# Designing a minibinder for a Cu-Zn superoxide dismutase

The target is superoxide dismutase [Cu-Zn] from Alphaproteobacteria.

Target sequence: MRITSTAILALCLSTMAAPALSQDEGGAMASATAALKGADGADHGSVMLKQTPNGVLLTLDLKDVPAGVHGFHIHETGKCAPDFKAAGGHFAEGKDHGFLAEGGPHPGDMPNIHVDDSGALKQEVLNTRISLNEGEDGYLMDEDGSAILIHSGADDYQSQPSGDAGDRIACGVIETN

Starting binder: MKIKIYKYLPDGSTKELENIAEIKPGEPYLVEADGKKYIAVSKSSDPNILKAWSDDPSSDPLAGLIIVKDGKAEFKKLK

Computed backbone of the complex, before any changes:
């Protein structure tokens, strides 16, 4: 009775998944961090980004943000200086701005953040239109990179091109972990 | 419109570009047009079109586009 070399080779392919077995840890999911700074260099906390099968989960841990409602967006260039304008426009991929716009939203669009008088915010947001995985729609980490911005005012979710959200008050480059 | 384009140096100062062909996508530039200043950047996917914002921190709307063609740059203001 001869076990064919093909059957052994098929089993070796299963065992040759040993590099994949050594890498079957939960750490195979991509993650990133953005450290938010004001124009004066003040620390405004951070955002963690974690790739999931269902989008990117953002975990906000913010501090010293003015009380109010603020637009909270991903921008298309991974630079904050100068004046946060270096970050460019929203991460748009050819879409219109806003959840209320028929041609929207931008993949970088997210709900407003609401900050009370403490200036602190801990919150989670699931964004299903972006990815930390190369080759997927909404990939954030191309050669231009991306950045997270907080605006001075609320996003109205439909005014073009940026929801009339006002000035850029905090910015952080999205950096892979 | 006649414009001047400056690159940012590591110390935050600016130096006027000698050649429009030096413009790189993903890099910010200072632009002077009609006595006003703008910060402009292009994407790698469209390197010859720079989006320009006023350098006034209280102003966020996109101010215009800088179109690079045939070794020249032209600023098209939005209304």
């Amino acid at each position: 009775m001869r076990i064919t070399s093909t059957a052994i080779l098929a089993l070796c392919l299963s065992t040759m998944a040993a590099p994949a077995l050594s890498q079957d840890e939960g750490g195979a999911m991509a993650s990133a961090t953005a450290a938010l700074k004001g124009a004066d260099g003040a620390d405004h906390g951070s955002v963690m980004l974690k790739q999931t099968p269902n989008g990117v989960l953002l975990t906000l841990d913010l501090k010293d943000v003015p009380a109010g409602v603020h637009g909270f967006h991903i921008h298309e260039t991974g630079k904050c200086a100068p004046d946060f304008k270096a970050a460019g426009g929203h991460f748009a991929e050819g879409k219109d701005h806003g959840f209320l716009a028929e041609g929207g939203p931008h993949p970088g669009d997210m709900p407003n953040i609401h900050v009370d008088d403490s200036g602190a915010l801990k919150q989670e947001v699931l964004n299903t239109r972006i990815s930390l995985n190369e080759g997927e729609d909404g990939y954030l980490m191309d050669e231009d990179g991306s950045a997270i911005l907080i605006h001075s005012g609320a996003d109205d979710y439909q005014s073009q091109p940026s929801g009339d959200a006002g000035d850029r008050i905090a910015c952080g480059v999205i950096e892979t972990n | 419109m006649k414009i001047k384009i400056y690159k940012y140096l590591p110390d935050g100062s600016t130096k006027e570009l000698e050649n429009i062909a030096e413009i790189k996508p993903g890099e910010p530039y200072l632009v002077e047009a009609d006595g006003k200043k703008y910060i402009a950047v292009s994407k790698s996917s469209d390197p010859n079109i720079l989006k320009a914002w006023s350098d006034d921190p209280s102003s966020d709307p996109l101010a215009g586009l800088i179109i690079v063609k045939d070794g020249k740059a032209e600023f098209k203001k939005l209304k």

All structures and binding outcomes here are computed predictions, not laboratory measurements.

## Strand and loop contacts around the target's K85

What do the binder changes I39->M and S59->H do? I39, on a strand, rests against the target's P82, D83 and K85, while loop residue S59 makes a backbone hydrogen bond to that lysine. The variant ranks lower, so the starting design remains the parent. It has no reliable pose to show which change is responsible.

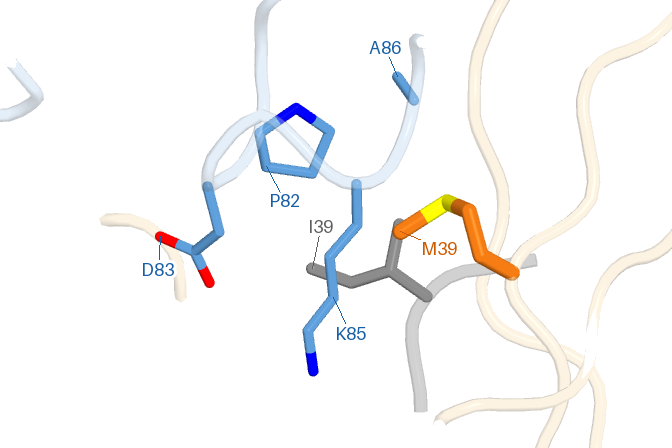
I39->M, with the old side chain gray, the new one orange and the target's P82, D83, K85 and A86 blue. Throughout, dashed lines are the polar contacts of just the one model drawn; the description keeps to bonds found in a majority of the models.

How does G26->Q fare with D60->S? In the binder's loops, G26 grazes the target's T77, K79 and D144, and D60 touches the target's G166 and pairs with its R168. Predicted binding is weaker. The placement is uncertain, but neutral serine cannot keep the salt bridge, which may contribute.

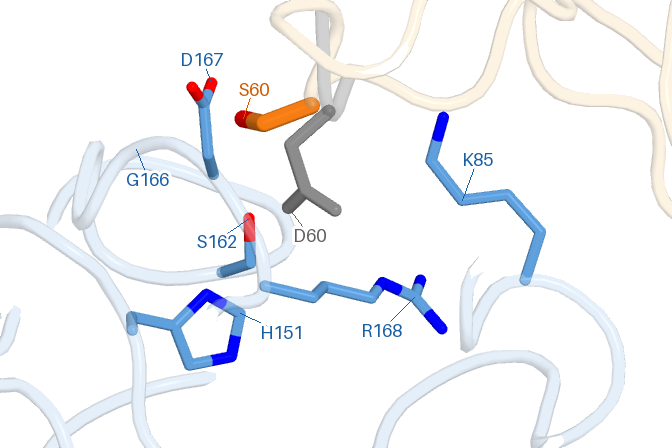
D60->S, overlaid on the parent's pose near the target's G166 and R168.

What about two loop leucines, P28->L and D55->L? P28 lies against the target's K79, P82 and A86, whereas D55 hardly reaches its D83. This variant ranks far lower and finds no dependable pose. Losing proline's rigid ring or a surface charge could each be costly.

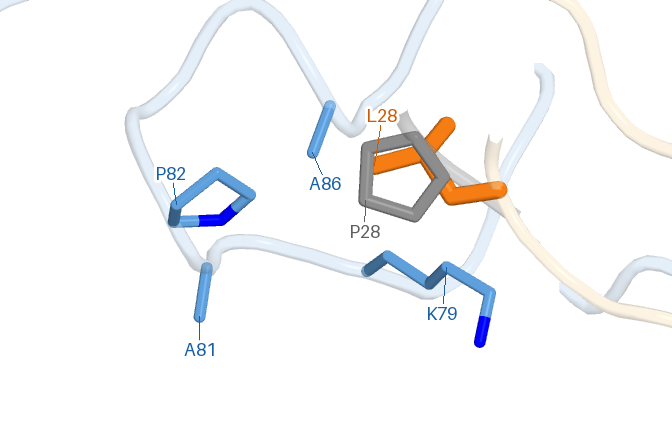
P28->L beside the target's K79, P82 and A86.

## The charged patches and neighboring loops

What follows from K43->Y and D56->Q? Loop residue K43 hydrogen-bonds to the backbone of the target's E76 and forms salt bridges with its D142 and D144. D56 has a backbone hydrogen bond to the target's K85. The pair is expected to reduce affinity sharply. No clear complex emerges, but tyrosine plausibly lacks the positive charge this acidic patch favors.

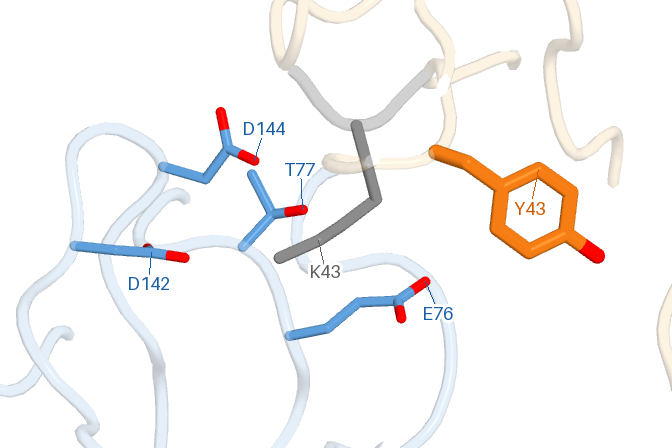
K43->Y, overlaid on the parent's pose near the target's E76, D142 and D144.

How does the loop respond to D56->G and S59->G? Both original residues make backbone hydrogen bonds to the target's K85. Predicted binding is about the same, and the parent stays. G56 keeps its bond, G59 only brushes the target, and the binder's D55 comes near the like-charged target D83. Neither original side chain seems essential, perhaps because the contacts use the backbone.

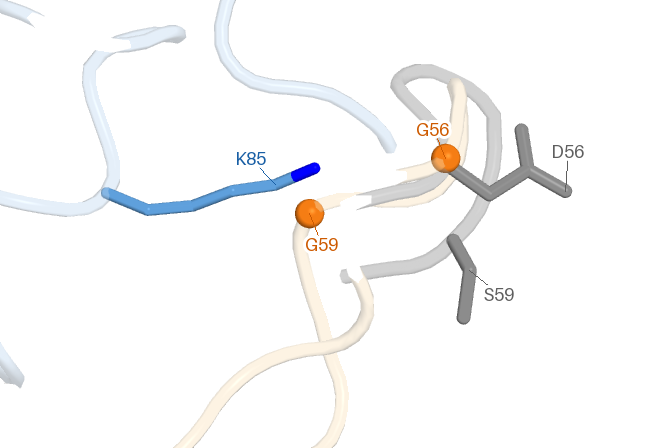
D56->G and S59->G near the target's K85, with the parent overlaid on the new pose.

What if G26->A, K43->W and D55->A come together? G26 and D55 make only glancing contact, while K43 pairs with the target's D142 and D144. The modelled interaction gets much weaker, with no trustworthy pose. Trading the charge at 43 for an aromatic ring is again a suspect, though it is not tested alone.

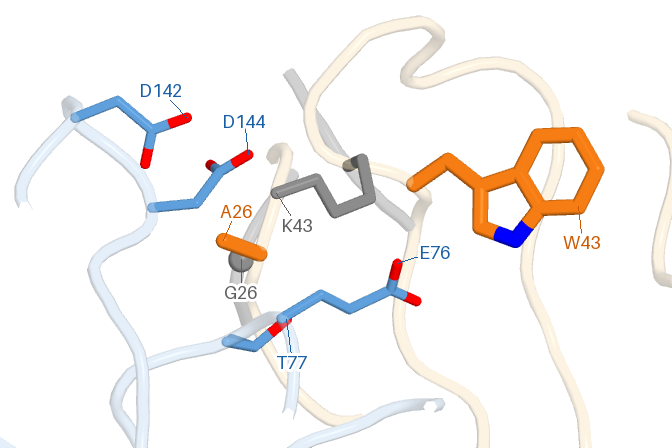
K43->W and G26->A, overlaid on the parent's pose near the target's E76, T77, D142 and D144.

Do P28->W and I39->Q suit the surface around the target's P82? Both original residues touch that proline, and I39 also meets the target's D83 and K85. The changes are expected to hurt badly. The binder cannot be placed with confidence; tryptophan may crowd the site, or polar glutamine may replace isoleucine's packing poorly.

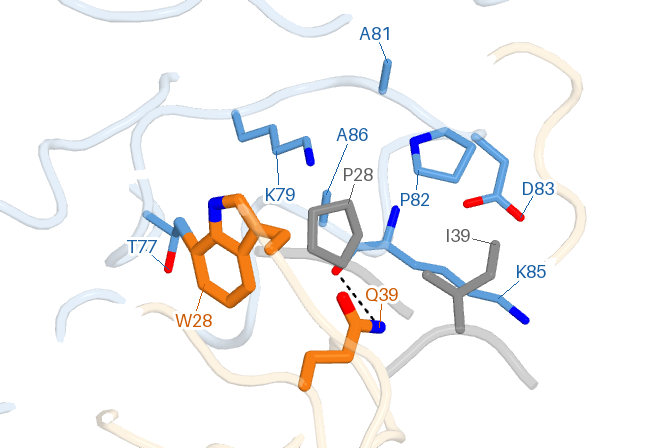
P28->W and I39->Q by the target's K79, P82, D83 and K85.

What happens with K43->R and K51->G? K43 sits at the target's E76, D142 and D144, and strand residue K51 forms a salt bridge with the same E76. The variant ranks far below the parent, its pose unresolved. Arginine keeps the charge, so suspicion leans toward glycine, which removes a salt bridge and tends to destabilize strands.

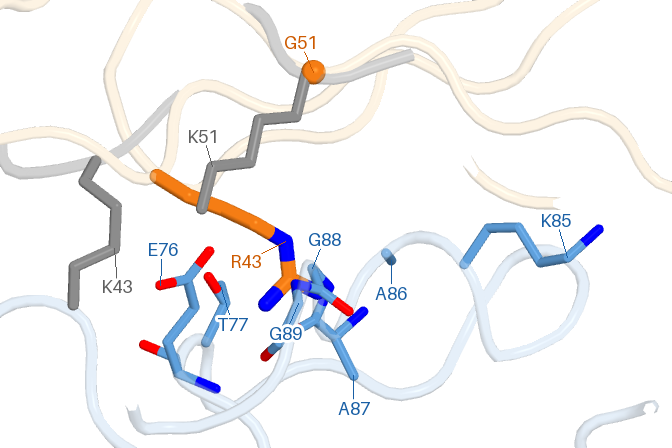
K43->R and K51->G, overlaid on the parent's pose near the target's E76, T77 and K85.

And I39->R with D56->E? I39 packs against the target's P82, D83 and K85, and D56 makes a backbone bond to that lysine. Predicted binding is much weaker. No reliable structure explains it, but arginine might give up nonpolar packing and repel the target's K85.

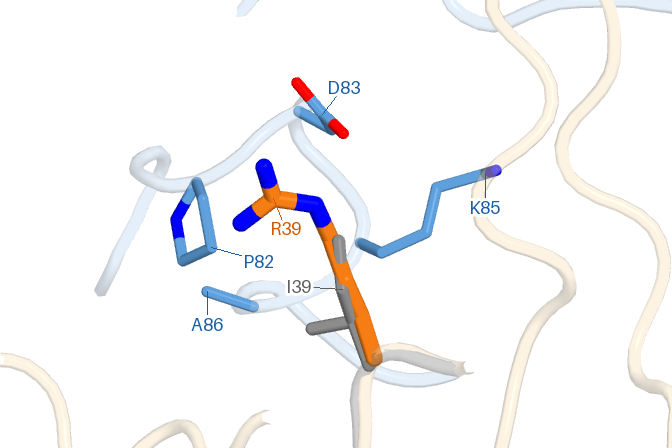
I39->R, overlaid on the parent's pose near the target's P82, D83 and K85.

## Loops facing the target's E143 and R168

What do S44->P and S59->D bring? S44 hydrogen-bonds to the target's E143 and D144, and S59 has a backbone bond to its K85. The variant ranks higher and becomes the parent. In a shifted pose, P44 rests on the target's E143, while D59 hydrogen-bonds to the target's S162 and forms a salt bridge with its R168. The binder's K43 gains a salt bridge to the target's E143 but loses its bond to E76. The new charge pairs or a stiffer loop could explain the gain.

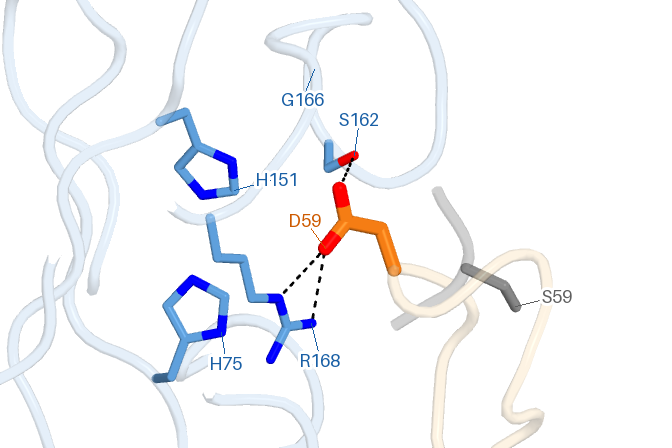
S59->D near the target's S162 and R168, with the previous parent overlaid on the new pose.

How does this parent take K43->L, D55->N and D59->A? K43 pairs with the target's E143 and D144, D55 now with its K85, and D59 with its R168. The trio is expected to reduce affinity greatly. The pose is unreliable, and the combined loss of salt bridges is a likely cause.

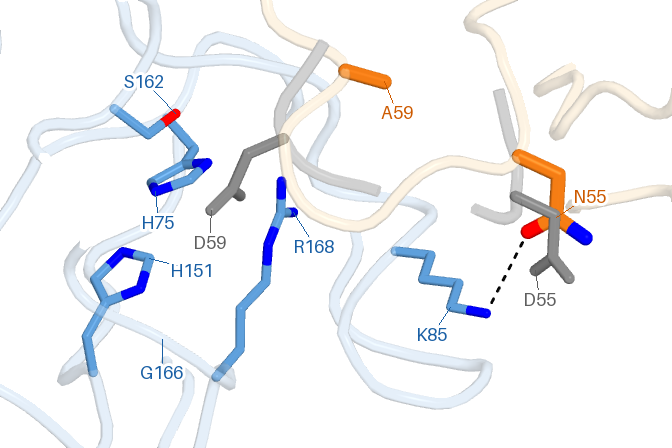
D59->A and D55->N near the target's K85, S162 and R168.

Where do P28->I, D55->V and S58->Y lead? P28 touches the target's K79 and P82, D55 pairs with its K85, and loop residue S58 makes a backbone hydrogen bond to its R168. The variant ranks far lower, without a convincing pose. As with the leucines, nonpolar replacements at 28 and 55 may fit poorly, though tyrosine could also contribute.

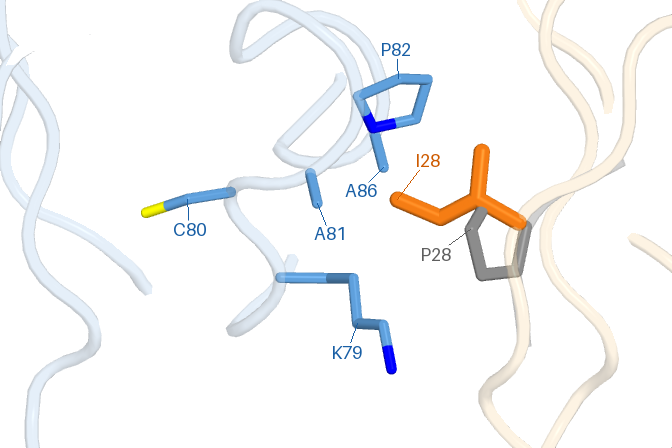
P28->I, overlaid on the parent's pose near the target's K79, P82 and A86.

What comes of the loop changes K43->R, N48->D and P61->D? K43 pairs with the target's E143 and D144, N48 has no lasting contact, and P61 leans on the target's P161. The modelled interaction gets stronger, making this the parent. The pose shifts again: R43 lies against the target's E76 and D144, pairing with the latter, and the binder's P28 and I39 regain packing lost in the earlier shift. D48 still lacks a steady partner, and D61 only skims the target's P161. Arginine's broader surface may help, but indirect effects of the aspartates cannot be excluded.

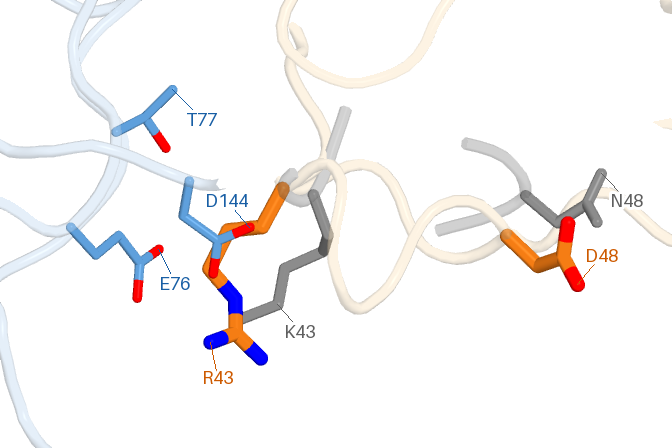
K43->R and N48->D with the target's E76, T77 and D144, the previous parent overlaid on the new pose.

## Contacts with the target's E76, K79 and A86

What is the effect of E27->R with K51->Y? Loop residue E27 forms a salt bridge with the target's K79, as K51 does with its E76. Predicted binding is far weaker, and no firm placement results. Both charge pairs are presumably lost, and arginine may repel the target's lysine.

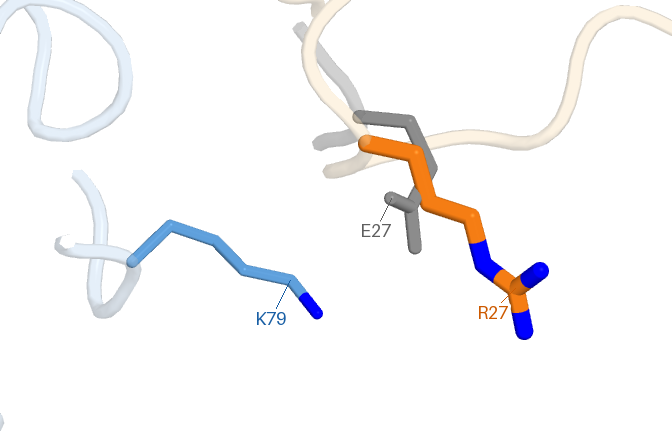
E27->R beside the target's K79.

How do V41->F and R43->K compare with the parent? Strand residue V41 touches the target's A86, and R43 its E76 and D144. The changes are expected to hurt, so the parent stays. F41 contacts the target's K85 and A86, and K43 pairs with both acids. However, the binder's Y8 loses the target's P82, and E27 and P28 lose its K79. The bulky ring may lever that edge away, though its effect is not isolated.

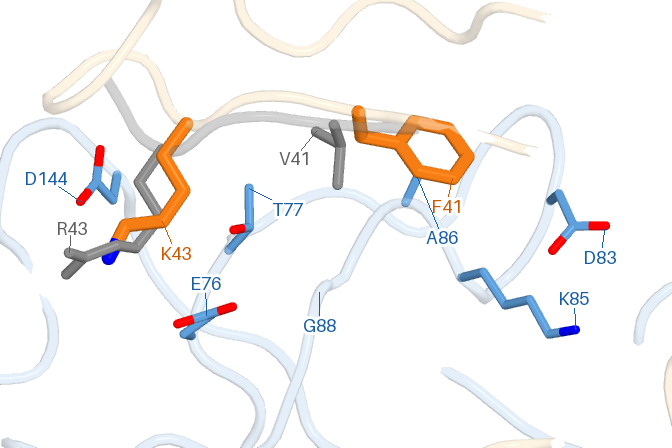
R43->K and V41->F near the target's E76, K85, A86 and D144.

## The whole interface

The best design carries K43->R, S44->P, N48->D, S59->D and P61->D. It ranks far higher than the start, with a confidently predicted interface.

Final binder: MKIKIYKYLPDGSTKELENIAEIKPGEPYLVEADGKKYIAVSRPSDPDILKAWSDDPSDDDLAGLIIVKDGKAEFKKLK

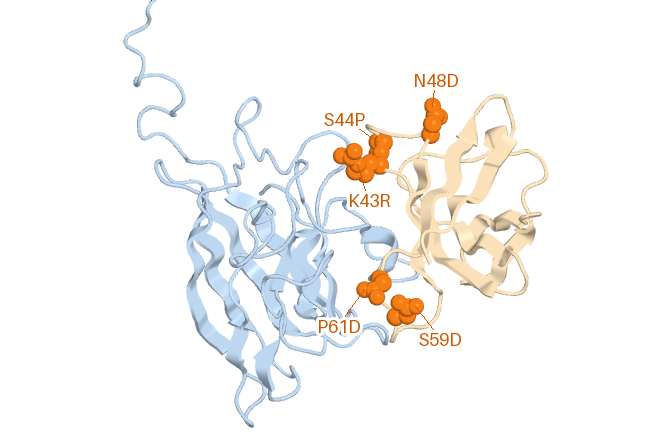
The final complex, with the target pale blue, the binder pale orange and side chains that differ from the start as orange spheres.

The predictions favor matching charges: positive binder residues at 43 and 51 for the target's D144 and E76, and acidic ones at 27 and 60 for its K79 and R168. The binder's Y8, P28, I39, V41 and W53 supply packing along the target's K79 to G89 stretch, while P44 and S45 meet its E143 and D144. Binder positions 54, 56 and 59 make backbone hydrogen bonds to the target's K85, so D59's earlier salt bridge appears dispensable.

Because every change came in combination, the cautions are inferences. The predictions disfavor removing or reversing the charges at 27, 43, 51 and 60, adding bulk at 28 or 41, and putting long or polar side chains at 39.